# Shaping a nanobody against a RING-CH-type domain

The target was the RING-CH-type domain-containing protein from Candidatus Rokubacteria bacterium.

Target sequence: MDAELIRAKIRHKLRTGDLPDRHLLVLAIGPGTGKRCNACDREIYPSDVQCQCDLAVGGGVWFHKTCFALWKRVLRG

Starting nanobody, numbered sequentially along the chain: QVQLQESGGGLVQPGGSLRLSCSASGSISSIFVMGWYRQALGKQRELVANIYSLSPNFYIDSVKGRFTISRDNAKNMVYLQMNSLKPEDTAVYFCNANVNTDPETNDFDDYWGQGTQVTVSS

Modelled complex:
């Protein structure tokens, strides 16, 4: 997926509250386990690096490592 | 402030072997993932192999049984042993590392080497 499309999805999700707007604790980094990436909404395959993050109120957030980097850049401005 | 440097590329005949090395230097607290990617002329960069701390190594199907990724944590080195090389393995090979940048949150950054050419020619 095009990085500009992913950035647009991230901005939308930040406006709607569907992604966190604060730093997250990274709990685990490993190969994809089939979780859906919360940034791009696509599956994280074993050939991808998966980033599992903690939410303050429970639950989890999953990212492709590349989507995690894009999310951080959008938060920074 | 992390620098990655690949070495060990070269020209080899089909069926030959090469061993790629990558050293990570700079301000390194820990590295979560190291890996090798390759980019053939006119193609997009693709994953070859990743080595994880707590998970099995990953290899793409086209290199399974021929390539082995390994790591020396004490030296911050990653290696790719490439056996039974084929012309389709010809590419620039890039080292990649996901480096911990904040031990309180386990935040990370992604670093890349400059690449080393592997050419498998008849």
């Amino acid at each position: 997926m095009d990085a500009e499309l992913i950035r647009a999805k991230i901005r939308h999700k930040l406006r709607t509250g569907d992604l966190p707007d604060r730093h997250l604790l990274v709990l685990a980094i490993g190969p994809g386990t089939g979780k859906r990436c919360n940034a791009c909404d696509r599956e994280i395959y074993p050939s991808d690096v998966q980033c599992q993050c903690d939410l303050a109120v429970g639950g989890g957030v999953w990212f492709h490592k590349t989507c995690f980097a894009l999310w951080k850049r959008v938060l920074r401005g | 402030q992390v620098q990655l440097q690949e070495s060990g590329g070269g020209l080899v005949q089909p069926g030959g072997s090469l061993r790629l090395s990558c050293s990570a230097s700079g301000s390194i607290s820990s590295i979560f993932v190291m890996g090798w990617y390759r980019q053939a002329l006119g193609k997009q960069r693709e994953l070859v192999a990743n080595i994880y701390s707590l998970s099995p190594n990953f290899y793409i199907d086209s290199v399974k049984g021929r390539f082995t990724i390994s790591r020396d944590n004490a030296k911050n080195m990653v290696y790719l042993q490439m056996n039974s090389l084929k012309p389709e393995d010809t590419a620039v090979y890039f080292c990649n590392a996901n480096v911990n940048t904040d031990p309180e949150t386990n935040d990370f950054d992604d670093y890349w080497g400059q690449g080393t050419q592997v050419t498998v020619s008849s």

Every structure and binding outcome here came from prediction, and nothing was measured.

## 1. Y52F

The first change removed the hydroxyl from the nanobody's Tyr52, a CDR2 residue that lay against target Gly30, Pro31 and Val49. The variant ranked lower, so the starting sequence remained the working design. Phenylalanine kept Gly30 and Pro31 but lost Val49, suggesting that the hydroxyl helped the ring span this patch.

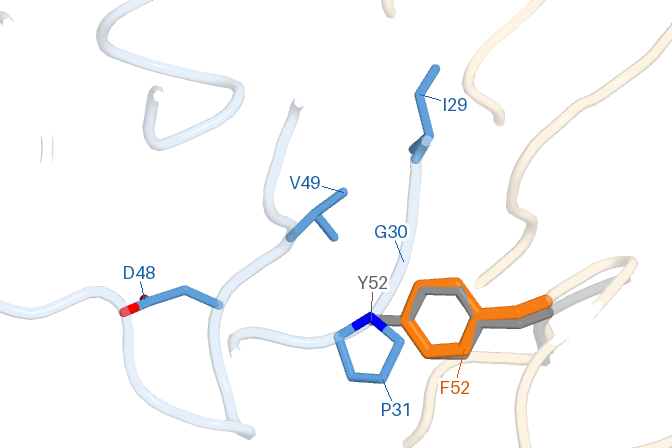
Y52F near target Gly30, Pro31 and Val49, with the old side chain gray, the new one orange and target residues blue. In every panel, a dashed line is a polar contact in that particular model; the text follows the consensus of the predictions, so the two can differ.

## 2. F108A

In CDR3, Phe108 nestled among target Ile29, Cys51, Lys65 and Phe68. Cutting it to alanine was predicted to be deleterious. Only its backbone hydrogen bond to target Lys72 survived, and despite new contacts elsewhere, binder Thr105 and Asn106 lost contacts with target Val26. The ring probably anchored the surrounding loop.

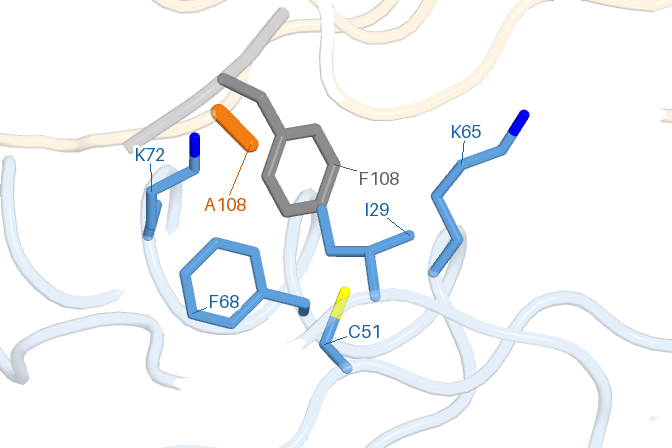
F108A among target Ile29, Cys51, Lys65, Phe68 and Lys72.

## 3. V33W

Val33, in CDR1, only grazed target Ile29 and Val49. With tryptophan there, the nanobody was expected to be a far weaker binder. No reliable bound arrangement emerged, so we could only infer that the bulky indole had too little room.

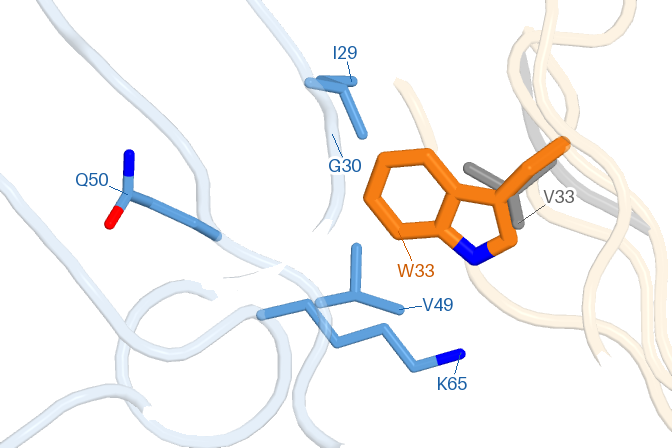
V33W laid onto the earlier design's pose, near target Ile29 and Val49.

## 4. T105N

Next, asparagine replaced CDR3's Thr105, whose backbone hydrogen-bonded to that of target Val26. This was expected to reduce affinity. The new residue's backbone bonded to target Lys72 instead, binder Asn106 lost its hydrogen bond to Val26, and binder Phe108 left target Lys65. Threonine's branched side chain may have favored the loop shape needed for backbone pairing.

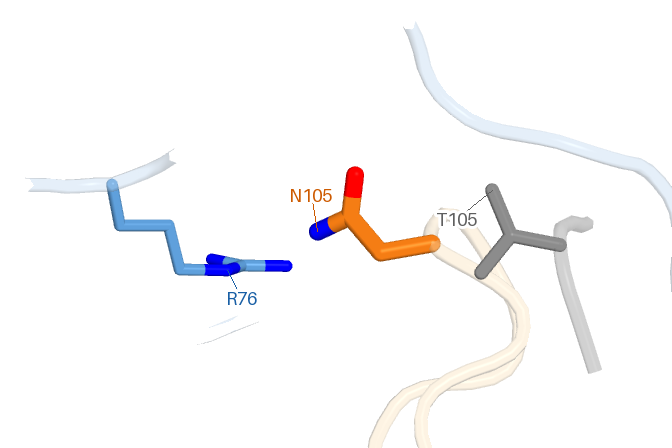
T105N near target Arg76, with the old binder laid onto the new pose.

## 5. F58W

Phe58 in CDR2 rested on the target loop at Pro46 and Ser47. Enlarged to tryptophan, it gave a variant that ranked lower. The indole kept those contacts and even added a hydrogen bond to the Pro46 backbone, so the contacts did not explain the result.

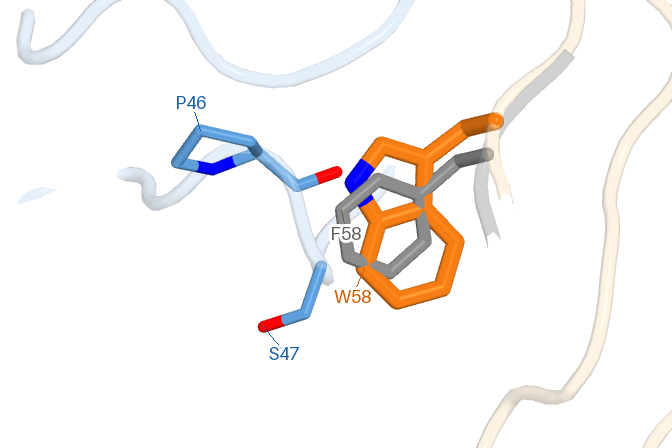
F58W beside target Pro46 and Ser47.

## 6. N98L

Asn98 in CDR3 touched target Lys65 and hydrogen-bonded to it. The change to leucine, similar in size but nonpolar, was predicted to be beneficial, and it entered the working design. Leucine gave up the hydrogen bond, stayed against Lys65 and reached target Ile29. Covering nonpolar surface, including the lysine's hydrocarbon stem, was apparently worth more than that bond.

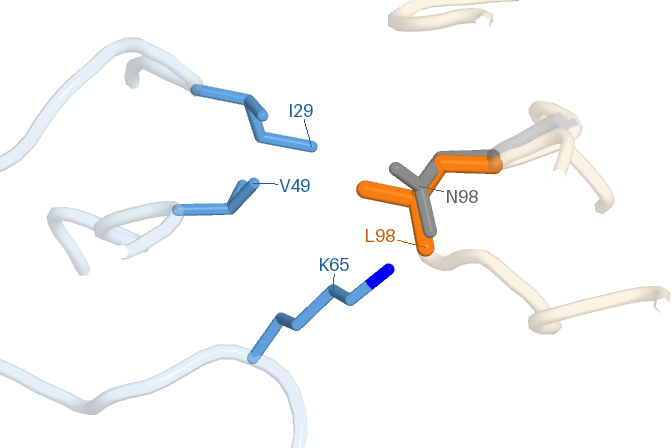
N98L near target Ile29, Val49 and Lys65.

## 7. S55I

Back in CDR2, Ser55 sat against target Pro31. The isoleucine variant ranked far lower. Ile55 found no lasting contact with the target, and binder Asn96 lost its hydrogen bond to target Lys65. Branching so close to the backbone may have disturbed the loop and shifted the nanobody.

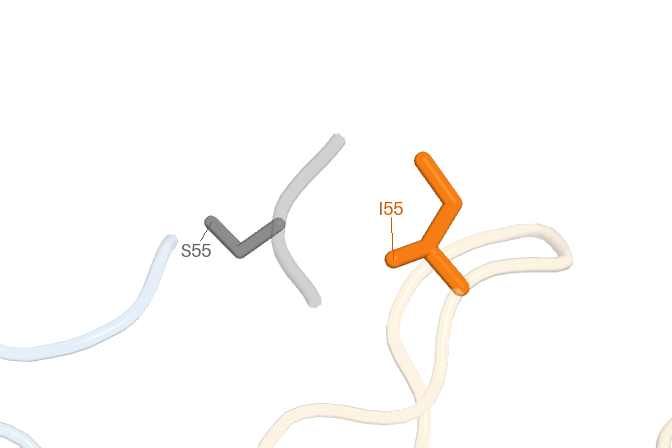
S55I with the old binder laid onto the new pose and no target residue close enough to draw.

## 8. Y52H

Histidine then took the place of binder Tyr52, which covered target Gly30, Pro31 and Val49. The change was predicted to be strongly deleterious. The nanobody could not be placed with confidence; a smaller, more polar ring plausibly made a poor cover for this nonpolar patch.

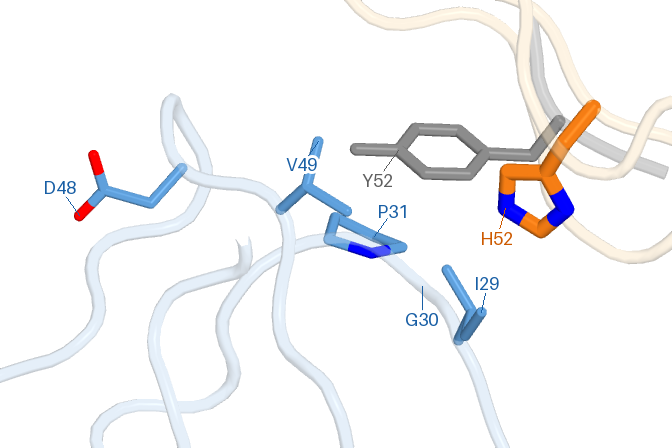
Y52H laid onto the earlier design's pose, near target Gly30, Pro31 and Val49.

## 9. D110Q

Asp110 in CDR3 formed a salt bridge with target Lys65. Swapping it for uncharged glutamine was expected to reduce affinity sharply. There was no dependable complex to inspect, but losing the charge that complemented the lysine was a likely cause.

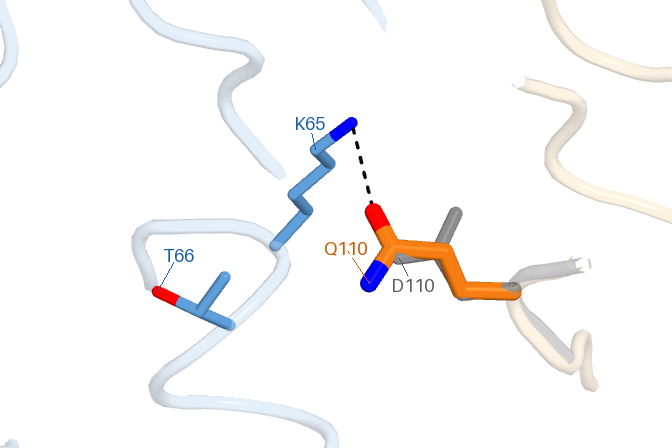
D110Q near target Lys65 and Thr66.

## 10. D107W

Another CDR3 aspartate, Asp107, formed a salt bridge with target Lys72 and was changed to tryptophan. This variant was expected to be a stronger binder and became the working design, with Leu98 retained. The indole lay against Phe68, Trp71 and Lys72 on the target helix, and Trp107 hydrogen-bonded to the backbone of target Leu24. Burying aromatic surface probably outweighed the lost charge pair, especially as binder Asp109 still partnered Lys72.

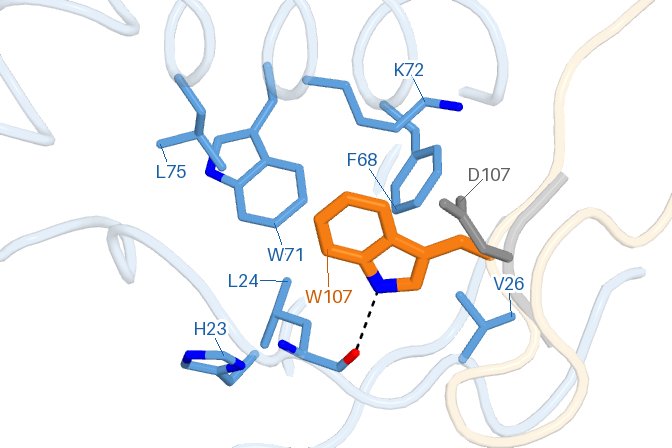
D107W among target Leu24, Phe68, Trp71 and Lys72.

## 11. S55Y

Binder Ser55, still beside target Pro31, now became tyrosine. The change was predicted to be neutral, and serine stayed. Tyr55 touched target Gly30 as well as Pro31, while binder Tyr52 lost target Val49, so gain and loss may have cancelled. Size alone therefore seemed unlikely to explain the isoleucine result.

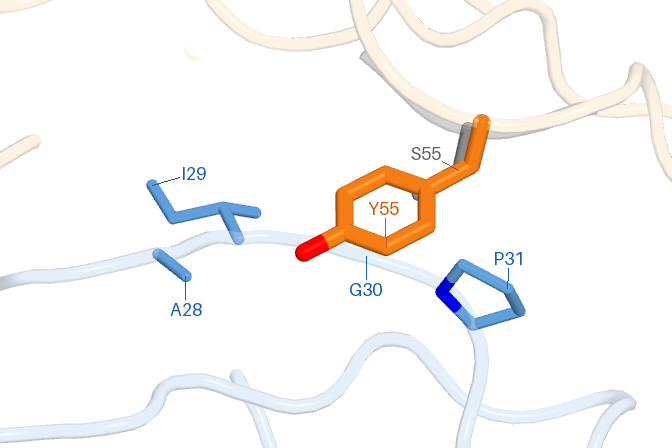
S55Y beside target Gly30 and Pro31.

## 12. F58R

Arginine was tried in place of binder Phe58, the ring on target Pro46 and Ser47. The variant ranked far lower and yielded no trustworthy binding geometry. A flexible, charged chain was presumably a poor substitute for a compact, flat surface against proline.

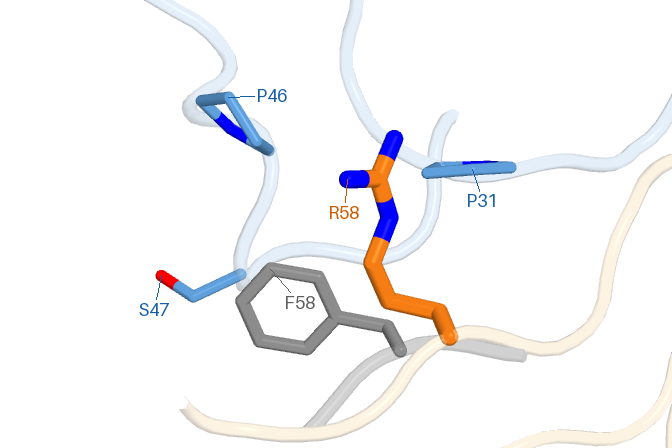
F58R near target Pro31, Pro46 and Ser47.

## 13. F108A

With Trp107 now next door, binder Phe108 was again trimmed to alanine, removing the ring that met target Ile29, Cys51, Lys65 and Phe68. A far weaker binder was expected. The backbone bond to target Lys72 persisted and other residues gained contacts, but binder Thr105 lost target Leu25 and Val26, and framework Tyr37 lost its hydrogen bond to Lys65. The neighboring tryptophan apparently could not replace this anchor.

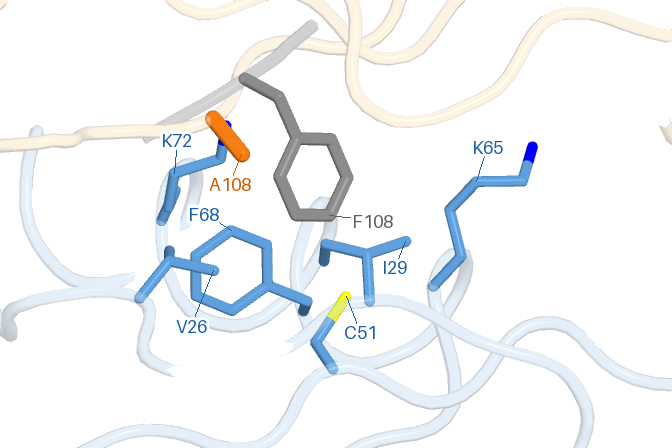
F108A among target Val26, Ile29, Cys51, Lys65 and Phe68.

## 14. L98N

Binder Leu98, which by now leaned only on target Lys65, was returned to asparagine. The reversal ranked lower. Asn98 scarcely reached the lysine, although binder Val33 picked up target Ile29. Leucine's nonpolar contact thus seemed to remain useful alongside Trp107.

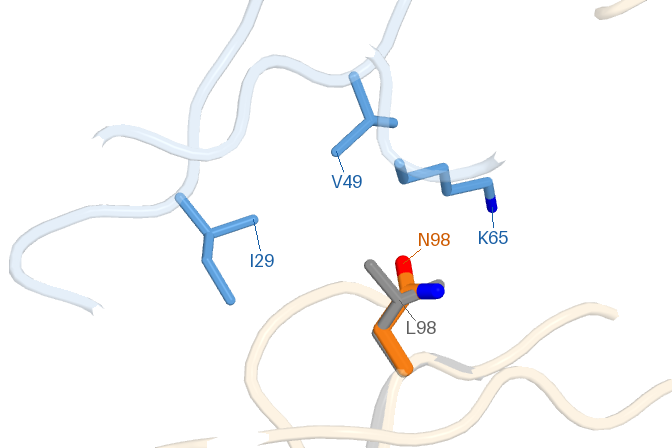
L98N near target Ile29, Val49 and Lys65.

## 15. F32Y

In CDR1, Phe32 lay against target Ile29. Adding a hydroxyl to make tyrosine left predicted affinity about the same, and the change was not kept. The ring still met Ile29, which was probably what mattered; elsewhere, binder Phe108 gained target Val26 and binder Thr105 lost target Leu25.

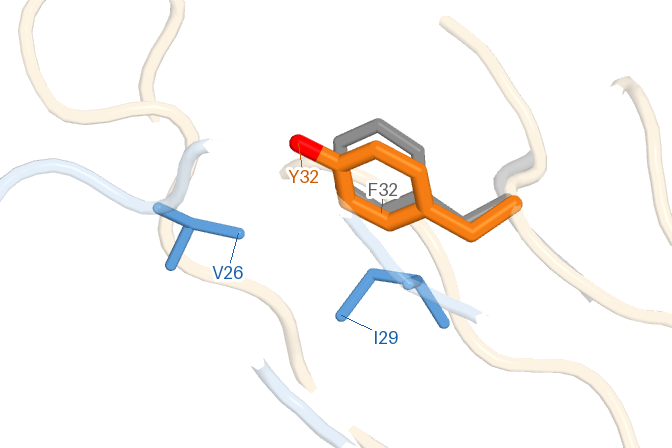
F32Y beside target Val26 and Ile29.

## 16. L98Q

Glutamine then replaced binder Leu98 against target Lys65. This was predicted to be strongly deleterious. Gln98 still touched the lysine, while binder Tyr52 lost target Val49. As with asparagine, burying a polar amide may have been costly, though the contacts did not explain why the drop was so large.

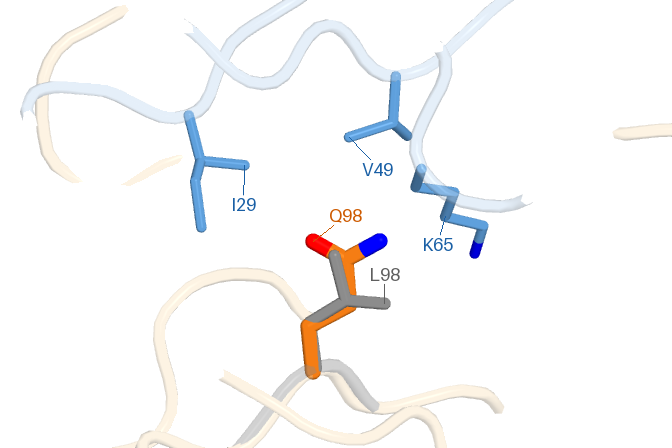
L98Q near target Ile29, Val49 and Lys65.

## 17. Y52H

Binder Tyr52, still spanning target Gly30, Pro31 and Val49, was changed to histidine again, this time with Trp107 present. The variant ranked far lower, once more without a credible complex. The gain in CDR3 apparently did not relieve the need for tyrosine in CDR2.

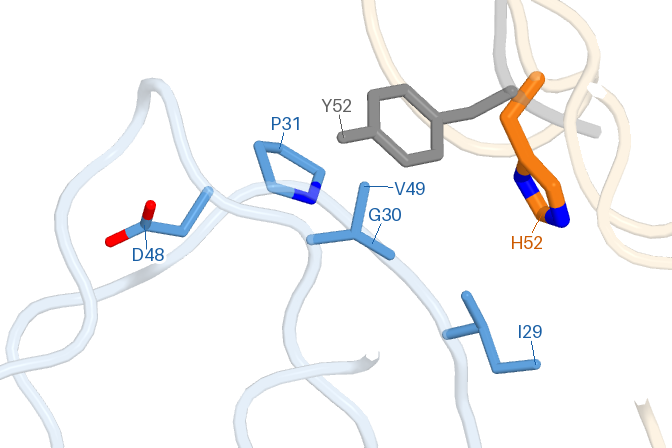
Y52H overlaid on the earlier design's pose, beside target Gly30, Pro31 and Val49.

## 18. N106D

Asn106 in CDR3 touched target Val26 and hydrogen-bonded to its backbone. Aspartate, nearly identical in shape, was expected to reduce affinity greatly. It remained against Val26 but lost the hydrogen bond, and binder Thr105 lost both target Leu25 and its backbone pairing with Val26. A carboxylate cannot donate a hydrogen bond as an amide can, which may have loosened this whole stretch.

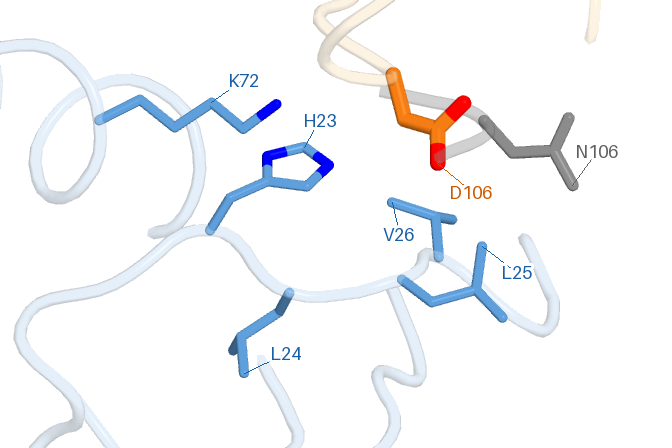
N106D near target Leu24, Leu25 and Val26.

## 19. E104V

Glu104 in CDR3, which only brushed target Leu25, became valine. The effect was predicted to be neutral, so glutamate stayed. Valine made equally little contact, suggesting that this position lay at the margin of the interface.

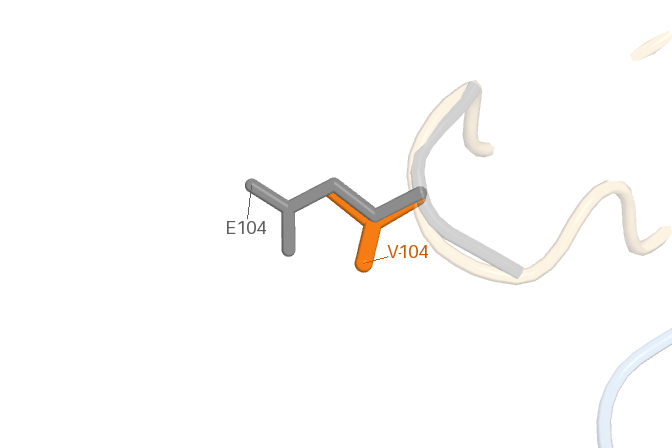
E104V, with no target residue close enough to draw.

## What this target wanted from a binder

The best design carried N98L and D107W. It ranked far higher than the start, and its interface was predicted with confidence.

Final sequence: QVQLQESGGGLVQPGGSLRLSCSASGSISSIFVMGWYRQALGKQRELVANIYSLSPNFYIDSVKGRFTISRDNAKNMVYLQMNSLKPEDTAVYFCNALVNTDPETNWFDDYWGQGTQVTVSS

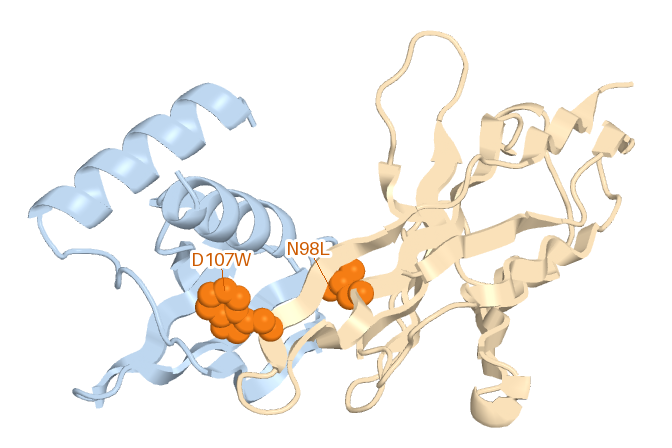
The whole final complex, with the target pale blue, the binder pale orange and the changed side chains, Leu98 and Trp107, as orange spheres.

The predictions favored an aromatic core in CDR3: Phe108 between the target's strands and helix, and Trp107 against target Phe68, Trp71 and Lys72. Just before them, binder Thr105 and Asn106 held the target backbone at Val26. Target Lys65 was best served by nonpolar leucine at binder position 98, with hydrogen bonds from Tyr37 and Asn96. Binder Asp109 paired with target Lys72, and aspartate was preferred to glutamine at 110, although that salt bridge was absent from the final model.

In CDR2, the predictions favored tyrosine at 52 over target Gly30, Pro31 and Val49, and phenylalanine at 58 over target Pro46 and Ser47. They tolerated tyrosine at binder positions 32 and 55, and valine at 104. They argued against tryptophan at 33, isoleucine at 55, amides at 98, asparagine at 105, aspartate at 106, and every replacement tried for the rings at 52, 58 and 108.